Interviewer: The target is a eukaryotic CENP-V/GFA domain-containing protein.

Target sequence: MTTSIPDTPTFIPPNNSLTHDGWSNEDEATATCFCGKVQIVFPLKSPGLANTFLCNCTDCRKVTASMFATNFTTRDSHTRFSRGEDHLTLFVQDQTTTTGKNMINGFCKTCGTLMYRKSEGFEGMKFLRVGTVDDFKLHDTVLKPQHEQFVGCRVGWWSGVDDAKKYEKMME

Starting minibinder: GELEKVMQDFRDLDAQNKQRLAGIARFFTEEAAAGEMSPEALRAQRMNTLREFRRNAMSMFGKIMAKLRKVLA

The predicted pose of the binder on its target:
Amino acid sequence: MTTSIPDTPTFIPPNNSLTHDGWSNEDEATATCFCGKVQIVFPLKSPGLANTFLCNCTDCRKVTASMFATNFTTRDSHTRFSRGEDHLTLFVQDQTTTTGKNMINGFCKTCGTLMYRKSEGFEGMKFLRVGTVDDFKLHDTVLKPQHEQFVGCRVGWWSGVDDAKKYEKMME
Amino acid sequence: GELEKVMQDFRDLDAQNKQRLAGIARFFTEEAAAGEMSPEALRAQRMNTLREFRRNAMSMFGKIMAKLRKVLA
């Protein structure tokens, strides 16, 4: 048993307007799009959960339509769709990336929720979105960003995430 | 004592599973009312959702059983 997540969740996440079936346990949790059609089960422990990070880069701002993205990295081998994988629309970025590889963005084709990003340069990994995670307690605990990237791109009215390690670019 | 704490874990799991099933039932109702899926696609979605519910429920039950065995040893 890990010490960071209780065996039994201590609160029930708020229901959104369309889905009420999210869950977590000590090993795994769900992330669900706004309309409920796409749901991912992901790991809460190493090695399946590799890191948590906030990104200020301009690509993240555009693709999320927000001033930053809050993300976590999971291994594909420990990540699965419980439903709706075939209900995604993919937006492929083939322009400049640090690796020169494509970035794939998976959106629910009904509600537009961005469920994941995947870099062709980071084989076997997905970047999931903290805001899609159904157990809101995890937002403040296991999934709190430990790293903050592209701090030079941060909007000027915000000072960043307290206690996160800061990077001018991507973390190594 | 220790046995009562394990029995409370079982009761908590039961309550959580009832809540999850209620959420699943609501989702199934809303998807059927939307009318956007074929009967075959809807059935597949329902089956996969219930399989994941079962998998999580069995995993959590197993962890509590492991605690029970330690208490009873």
């Amino acid at each position: 048993m890990t010490t960071s997540i209780p065996d039994t969740p201590t609160f029930i996440p708020p229901n959104n307007s369309l889905t009420h079936d999210g869950w977590s346990n000590e090993d795994e949790a769900t992330a669900t799009c706004f309309c409920g059609k796409v749901q991912i089960v992901f790991p809460l422990k190493s090695p399946g959960l590799a890191n948590t990070f906030l990104c200020n880069c301009t690509d993240c701002r555009k693709v999320t339509a927000s001033m930053f993205a809050t993300n976590f990295t999971t291994r594909d081998s420990h990540t699965r769709f419980s439903r709706g994988e075939d209900h995604l629309t993919l937006f492929v970025q083939d322009q400049t990336t640090t690796t020169g590889k494509n970035m794939i963005n998976g959106f629910c084709k009904t509600c537009g929720t961005l469920m994941y990003r995947k870099s062709e340069g980071f084989e076997g990994m997905k970047f999931l979105r903290v805001g899609t995670v159904d157990d809101f307690k995890l937002h403040d605990t296991v999934l709190k960003p430990q790293h903050e990237q592209f701090v030079g791109c941060r909007v000027g009215w915000w000072s960043g995430v307290d206690d996160a390690k800061k990077y001018e670019k991507m973390m190594e | 004592g220790e046995l009562e704490k394990v029995m409370q874990d079982f009761r908590d799991l039961d309550a959580q599973n009832k809540q999850r099933l209620a959420g699943i039932a609501r989702f199934f109702t809303e998807e059927a009312a939307a009318g956007e899926m074929s009967p075959e696609a809807l059935r597949a979605q329902r089956m996969n959702t219930l399989r994941e519910f079962r998998r999580n429920a069995m995993s959590m039950f197993g962890k509590i059983m492991a605690k029970l065995r330690k208490v009873l040893a």

Designer: Every structure and binding outcome here is predicted by computation rather than measured.

Interviewer: What does F27L, in the binder's first helix, do?

Designer: It is predicted to impair binding. Neither version has a reliable placement on the target, so contacts cannot explain why. The starting design stays.

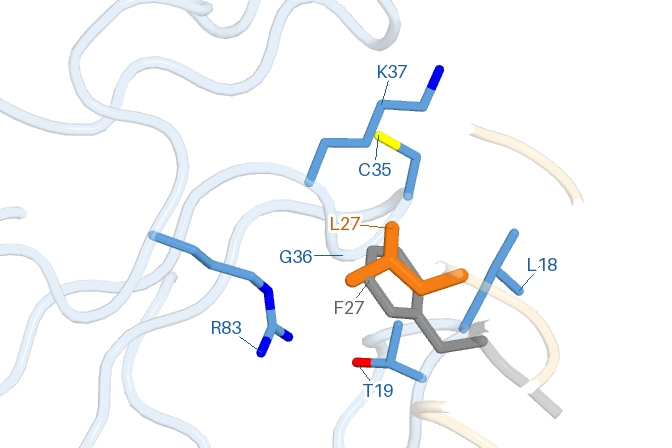
F27L near target Leu18, Thr19, Lys37 and Arg83, with the old side chain gray, the new one orange and target residues blue. Each close-up shows one of several predicted models, with close polar atoms joined by dashes; the text follows the consensus of the predictions, so the two can differ.

Interviewer: What about R26K, E36L, N48D and K67E together?

Designer: Predicted affinity falls. These substitutions span both helices and the connecting loop, but the binder's placement remains uncertain, and none is kept.

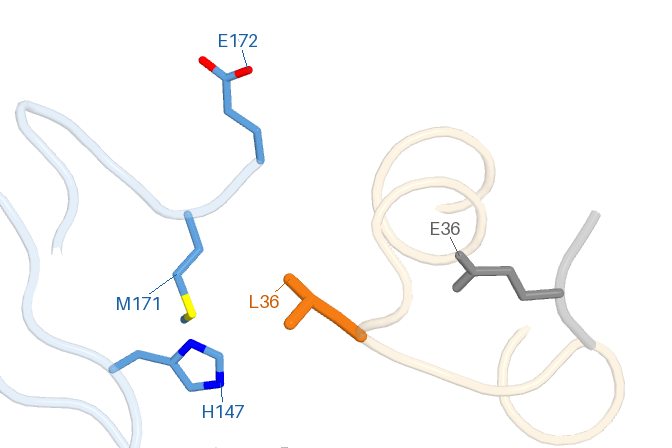
E36L near target His147, Met171 and Glu172, with the old binder overlaid on the new pose.

Interviewer: And F27L with M37K, Q45E and S59K?

Designer: That is predicted to bind much more tightly and becomes the best design so far. A defined interface appears. Binder Leu27 rests against target Lys37 and Arg83, while the binder's own Lys37, in its loop, forms a salt bridge with target Asp86. On the second helix, Glu45 meets target Arg83 and hydrogen-bonds to the Gly84 backbone, though it lies near negatively charged Asp86. Binder Lys59 touches target Asn25 and pairs with Asp27. The lysines plausibly suit these acidic loop residues, but no single substitution can take the credit.

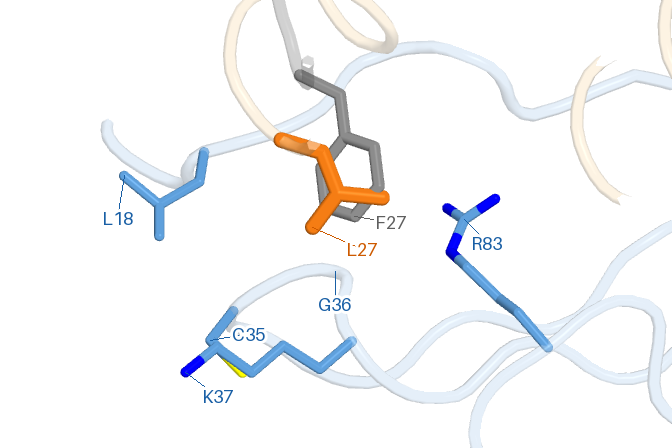
F27L beside target Leu18, Lys37 and Arg83.

Interviewer: From that design, how do Q16R, E45R, E52D and R55K fare?

Designer: Predicted affinity falls sharply, and the placement becomes uncertain. Binder Glu52 has a salt bridge with target Arg80 that a shorter aspartate may struggle to make, and binder Arg45 might repel target Arg83. The round cannot separate these effects.

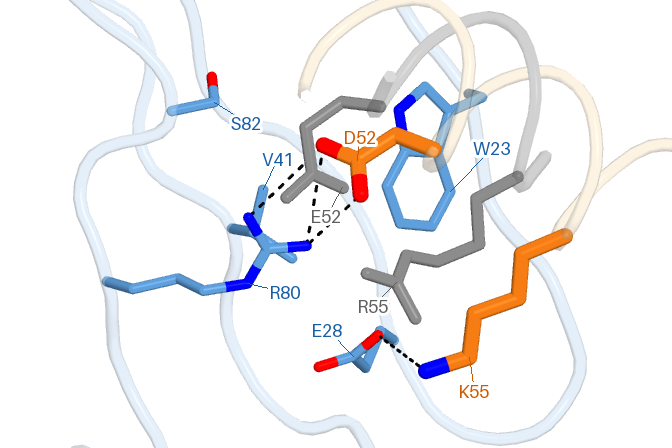
E52D and R55K near target Val41, Arg80 and Ser82.

Interviewer: What happens with Q19M in the first helix?

Designer: It is predicted to improve binding and is carried forward. Both glutamine and methionine lie against target His20, so the less polar methionine may simply suit the ring's face better.

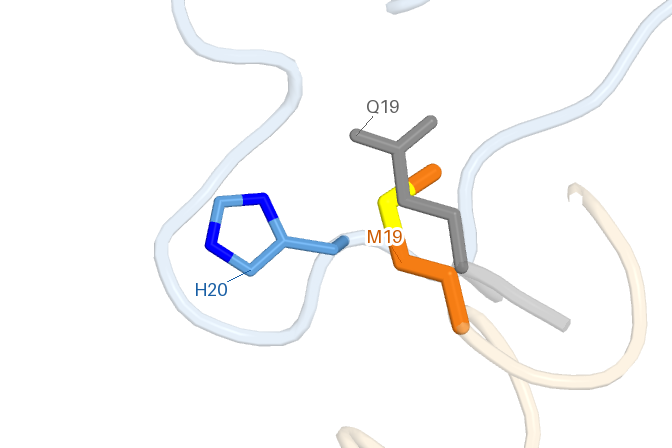
Q19M beside target His20.

Interviewer: And next door, R20L?

Designer: The variant is predicted to bind far more weakly, with no dependable placement. Binder Arg20 lies along target Asp21 and Trp23 and hydrogen-bonds to the Gly22 backbone. Leucine's side chain is shorter and cannot donate that bond, which probably matters.

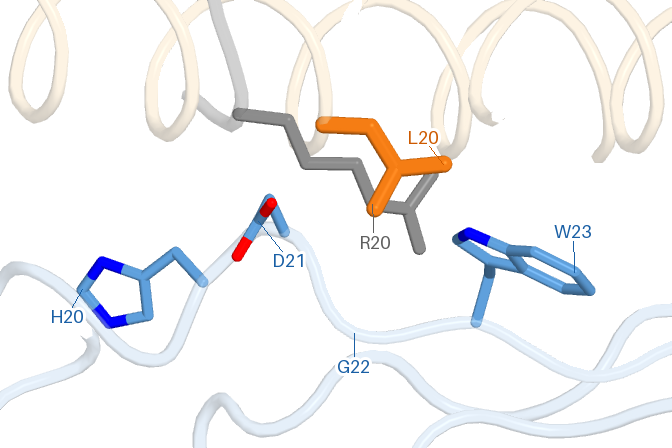
R20L near target Asp21, Gly22 and Trp23.

Interviewer: What comes of R26I, L27I, E52I and K63M?

Designer: They are predicted to impair binding severely, leaving the interface undefined. Hydrophobic replacements cannot keep the salt bridges from binder Glu52 to target Arg80 and from binder Lys63 to target Glu26. Isoleucine's different branching may also spoil binder Leu27's fit against target Thr19, Lys37 and Arg83.

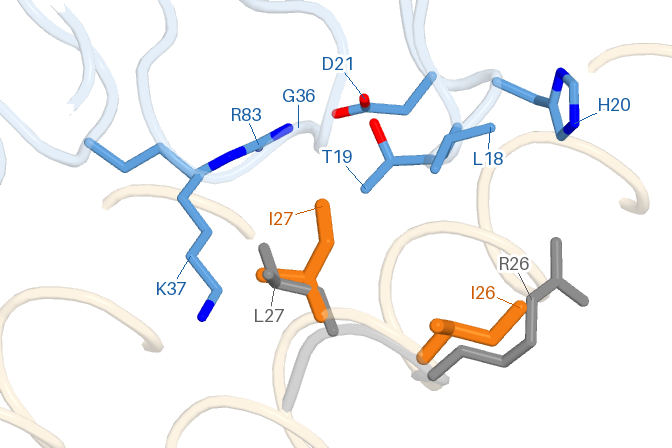
L27I and R26I near target Thr19, His20, Lys37 and Arg83, with the variant overlaid on the earlier pose.

Interviewer: How about R55D alone, in the second helix?

Designer: Predicted affinity falls steeply, and the binder has no clear placement. Its Arg55 sits near target Arg80, so reversing the charge might seem helpful. The contacts do not explain this result.

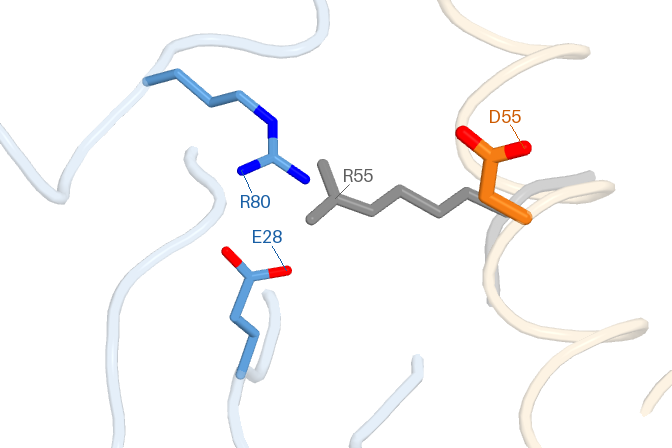
R55D near target Glu28 and Arg80.

Interviewer: What about M19R, R20Y, L27Q and K37N?

Designer: This version is predicted to bind much more weakly, and it shifts on the target. Binder Tyr20 hydrogen-bonds to target Ser24, and binder Gln27 to the target's His20 backbone. Those gains apparently cannot offset losing the binder's Met19 and Leu27 packing, Arg20's bond to target Gly22 and the salt bridge to target Asp86.

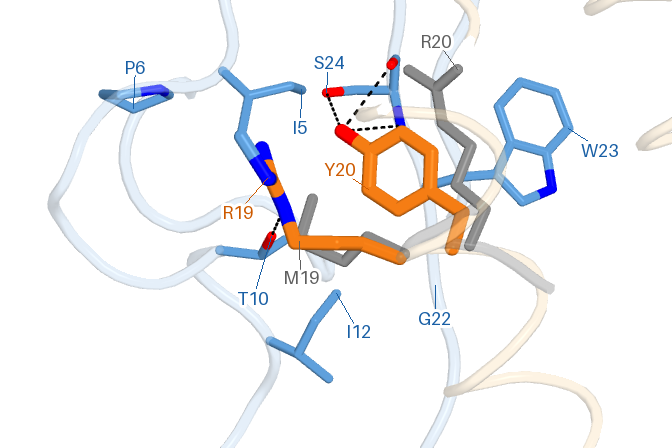
R20Y and M19R near target Pro6, Thr10, Trp23 and Ser24, with the old binder overlaid on the new pose.

Interviewer: And I24R, T49Y, R55E and N56Y?

Designer: Predicted affinity falls a long way, and no reliable interface remains. Beforehand, binder Ile24 contacts target Asp21, while binder Asn56 meets target Trp23 and hydrogen-bonds to Asn25. Larger side chains may crowd this target loop.

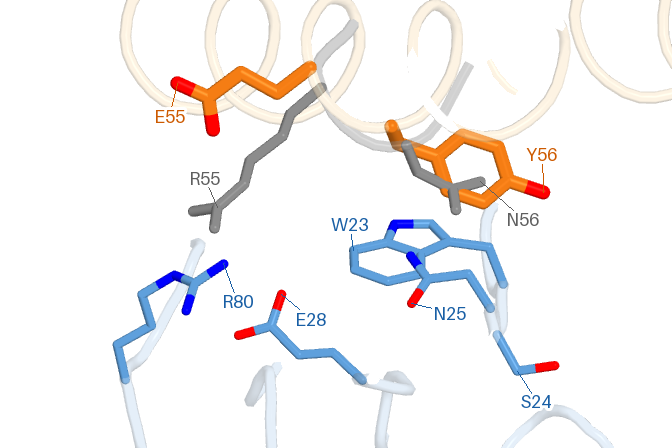
N56Y and R55E near target Trp23, Asn25 and Arg80, with the variant overlaid on the earlier pose.

Interviewer: How does a round of I24M, E45D, N48Q and K59E go?

Designer: It is predicted to impair binding. Binder Met24 and Asp45 preserve the earlier contacts, but Gln48 loses asparagine's hydrogen bonds to the target backbone at Phe81 and Ser82. Binder Glu59 faces target Asp27 with a like charge instead of a salt bridge. These costs seem to outweigh new hydrogen bonds from binder Thr49 and Glu59.

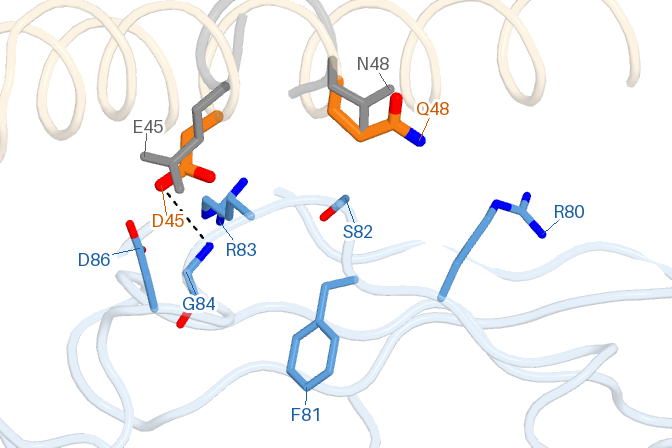
E45D and N48Q near target Phe81, Ser82, Arg83 and Asp86.

Interviewer: What do R20Q, K37W, N48Q and N56D do?

Designer: The binder is predicted to bind far more weakly, with its position unresolved. Its polar links to target Gly22, Asp86, Phe81, Ser82 and Asn25 all involve the replaced residues, so the blame may be shared.

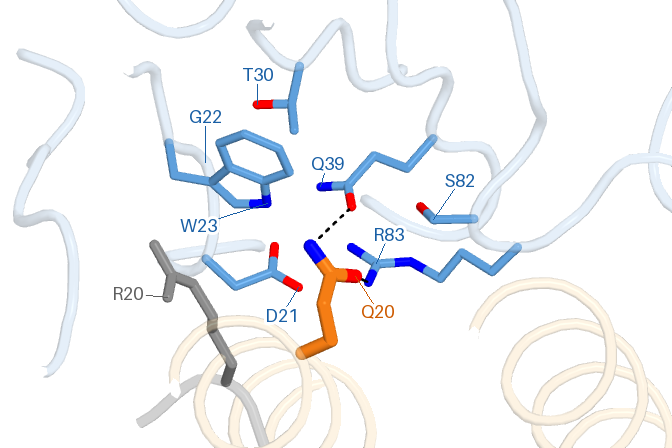
R20Q near target Asp21, Gly22 and Trp23.

Interviewer: And F28Y, in the first helix?

Designer: Predicted affinity rises sharply, making this the best design so far. Binder Phe28 has no consistent target contact, and tyrosine only grazes target Arg83. Elsewhere, binder Glu31 gains a salt bridge with target Lys37, while binder Glu45 loses its bond to target Gly84. The benefit may therefore be indirect, through how the helix sits.

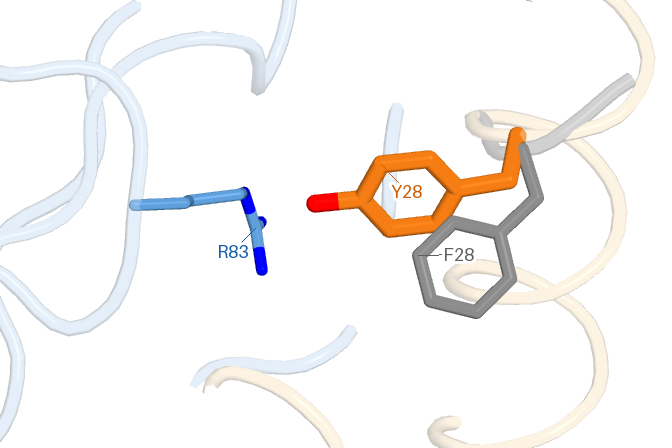
F28Y beside target Arg83.

Interviewer: With Tyr28 in the binder, what does T49L do?

Designer: It is predicted to impair binding greatly. Leucine contacts target Ser82 and Arg83, which this second-helix threonine merely brushes, but binder Glu31 and Lys37 both lose their salt bridges. The extra bulk may push those pairs apart.

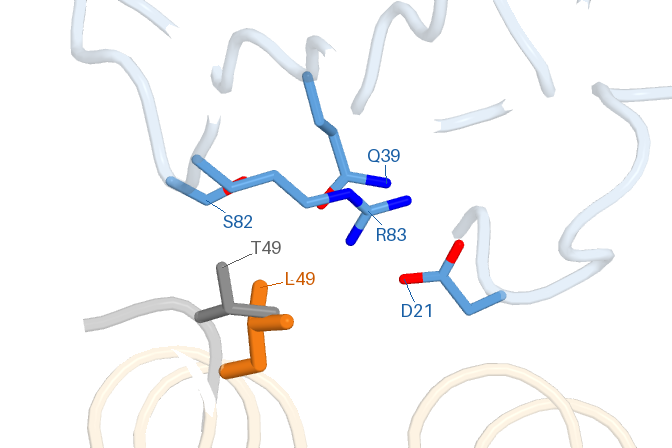
T49L near target Asp21, Ser82 and Arg83.

Interviewer: What about R20I, E31Q, A41E and T49S?

Designer: Predicted affinity falls heavily. Binder Ile20 still touches target Asp21 and Trp23 but lacks the bond to Gly22. Neutral binder Gln31 loses the salt bridge to target Lys37, and binder Glu41 brings negative charge near target Asp86. New contacts, including binder Ser49's hydrogen bond to target Arg83, apparently cannot compensate.

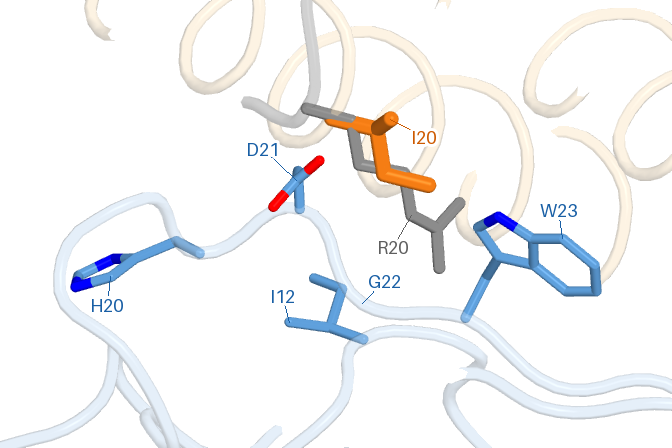
R20I near target Asp21, Gly22 and Trp23.

Interviewer: And K5Y, D12M, I24M and E52H?

Designer: That combination is predicted to bind much more weakly, without a trustworthy placement. Binder Lys5 and Asp12 have no regular target contacts, so suspicion falls more on losing Glu52, which meets target Val41, Arg80 and Ser82. Histidine cannot supply its negative charge, though that effect is not isolated.

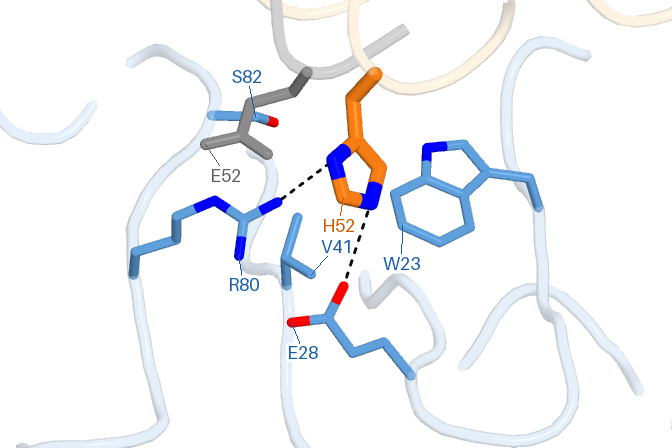
E52H near target Val41, Arg80 and Ser82.

Interviewer: Which design comes out best overall?

Designer: The one carrying Q19M, F27L, F28Y, M37K, Q45E and S59K. It is predicted to bind far more tightly than the start, with a confidently modelled interface.

Final sequence: GELEKVMQDFRDLDAQNKMRLAGIARLYTEEAAAGEKSPEALRAERMNTLREFRRNAMKMFGKIMAKLRKVLA

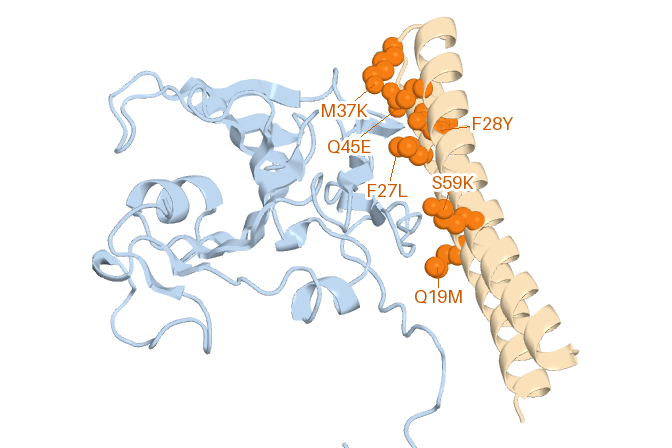
The final complex, with the target pale blue, the binder pale orange and side chains that differ from the start as orange spheres.

Interviewer: What does this target want from a binder?

Designer: On the binder's first helix, the predictions favor methionine at 19 against target His20, arginine at 20 reaching the target's Gly22 backbone, and tyrosine at 28, each supported by a single substitution. Hydrophobic Ile24 and Leu27 add packing, although Leu27 is favored only as part of a combination.

They also favor complementary charges: binder Glu31, Lys37, Glu52 and Lys59 opposite target Lys37, Asp86, Arg80 and Asp27, respectively. Binder Glu45 rests against target Arg83, and short amides at binder 48 and 56 hydrogen-bond to target Ser82 and Asn25. These preferences rest on grouped substitutions and are less certain.

In the binder, the predictions argue against replacing Arg20, adding bulk at 49 or putting an acid at 55, however inviting the nearby positive charge looks.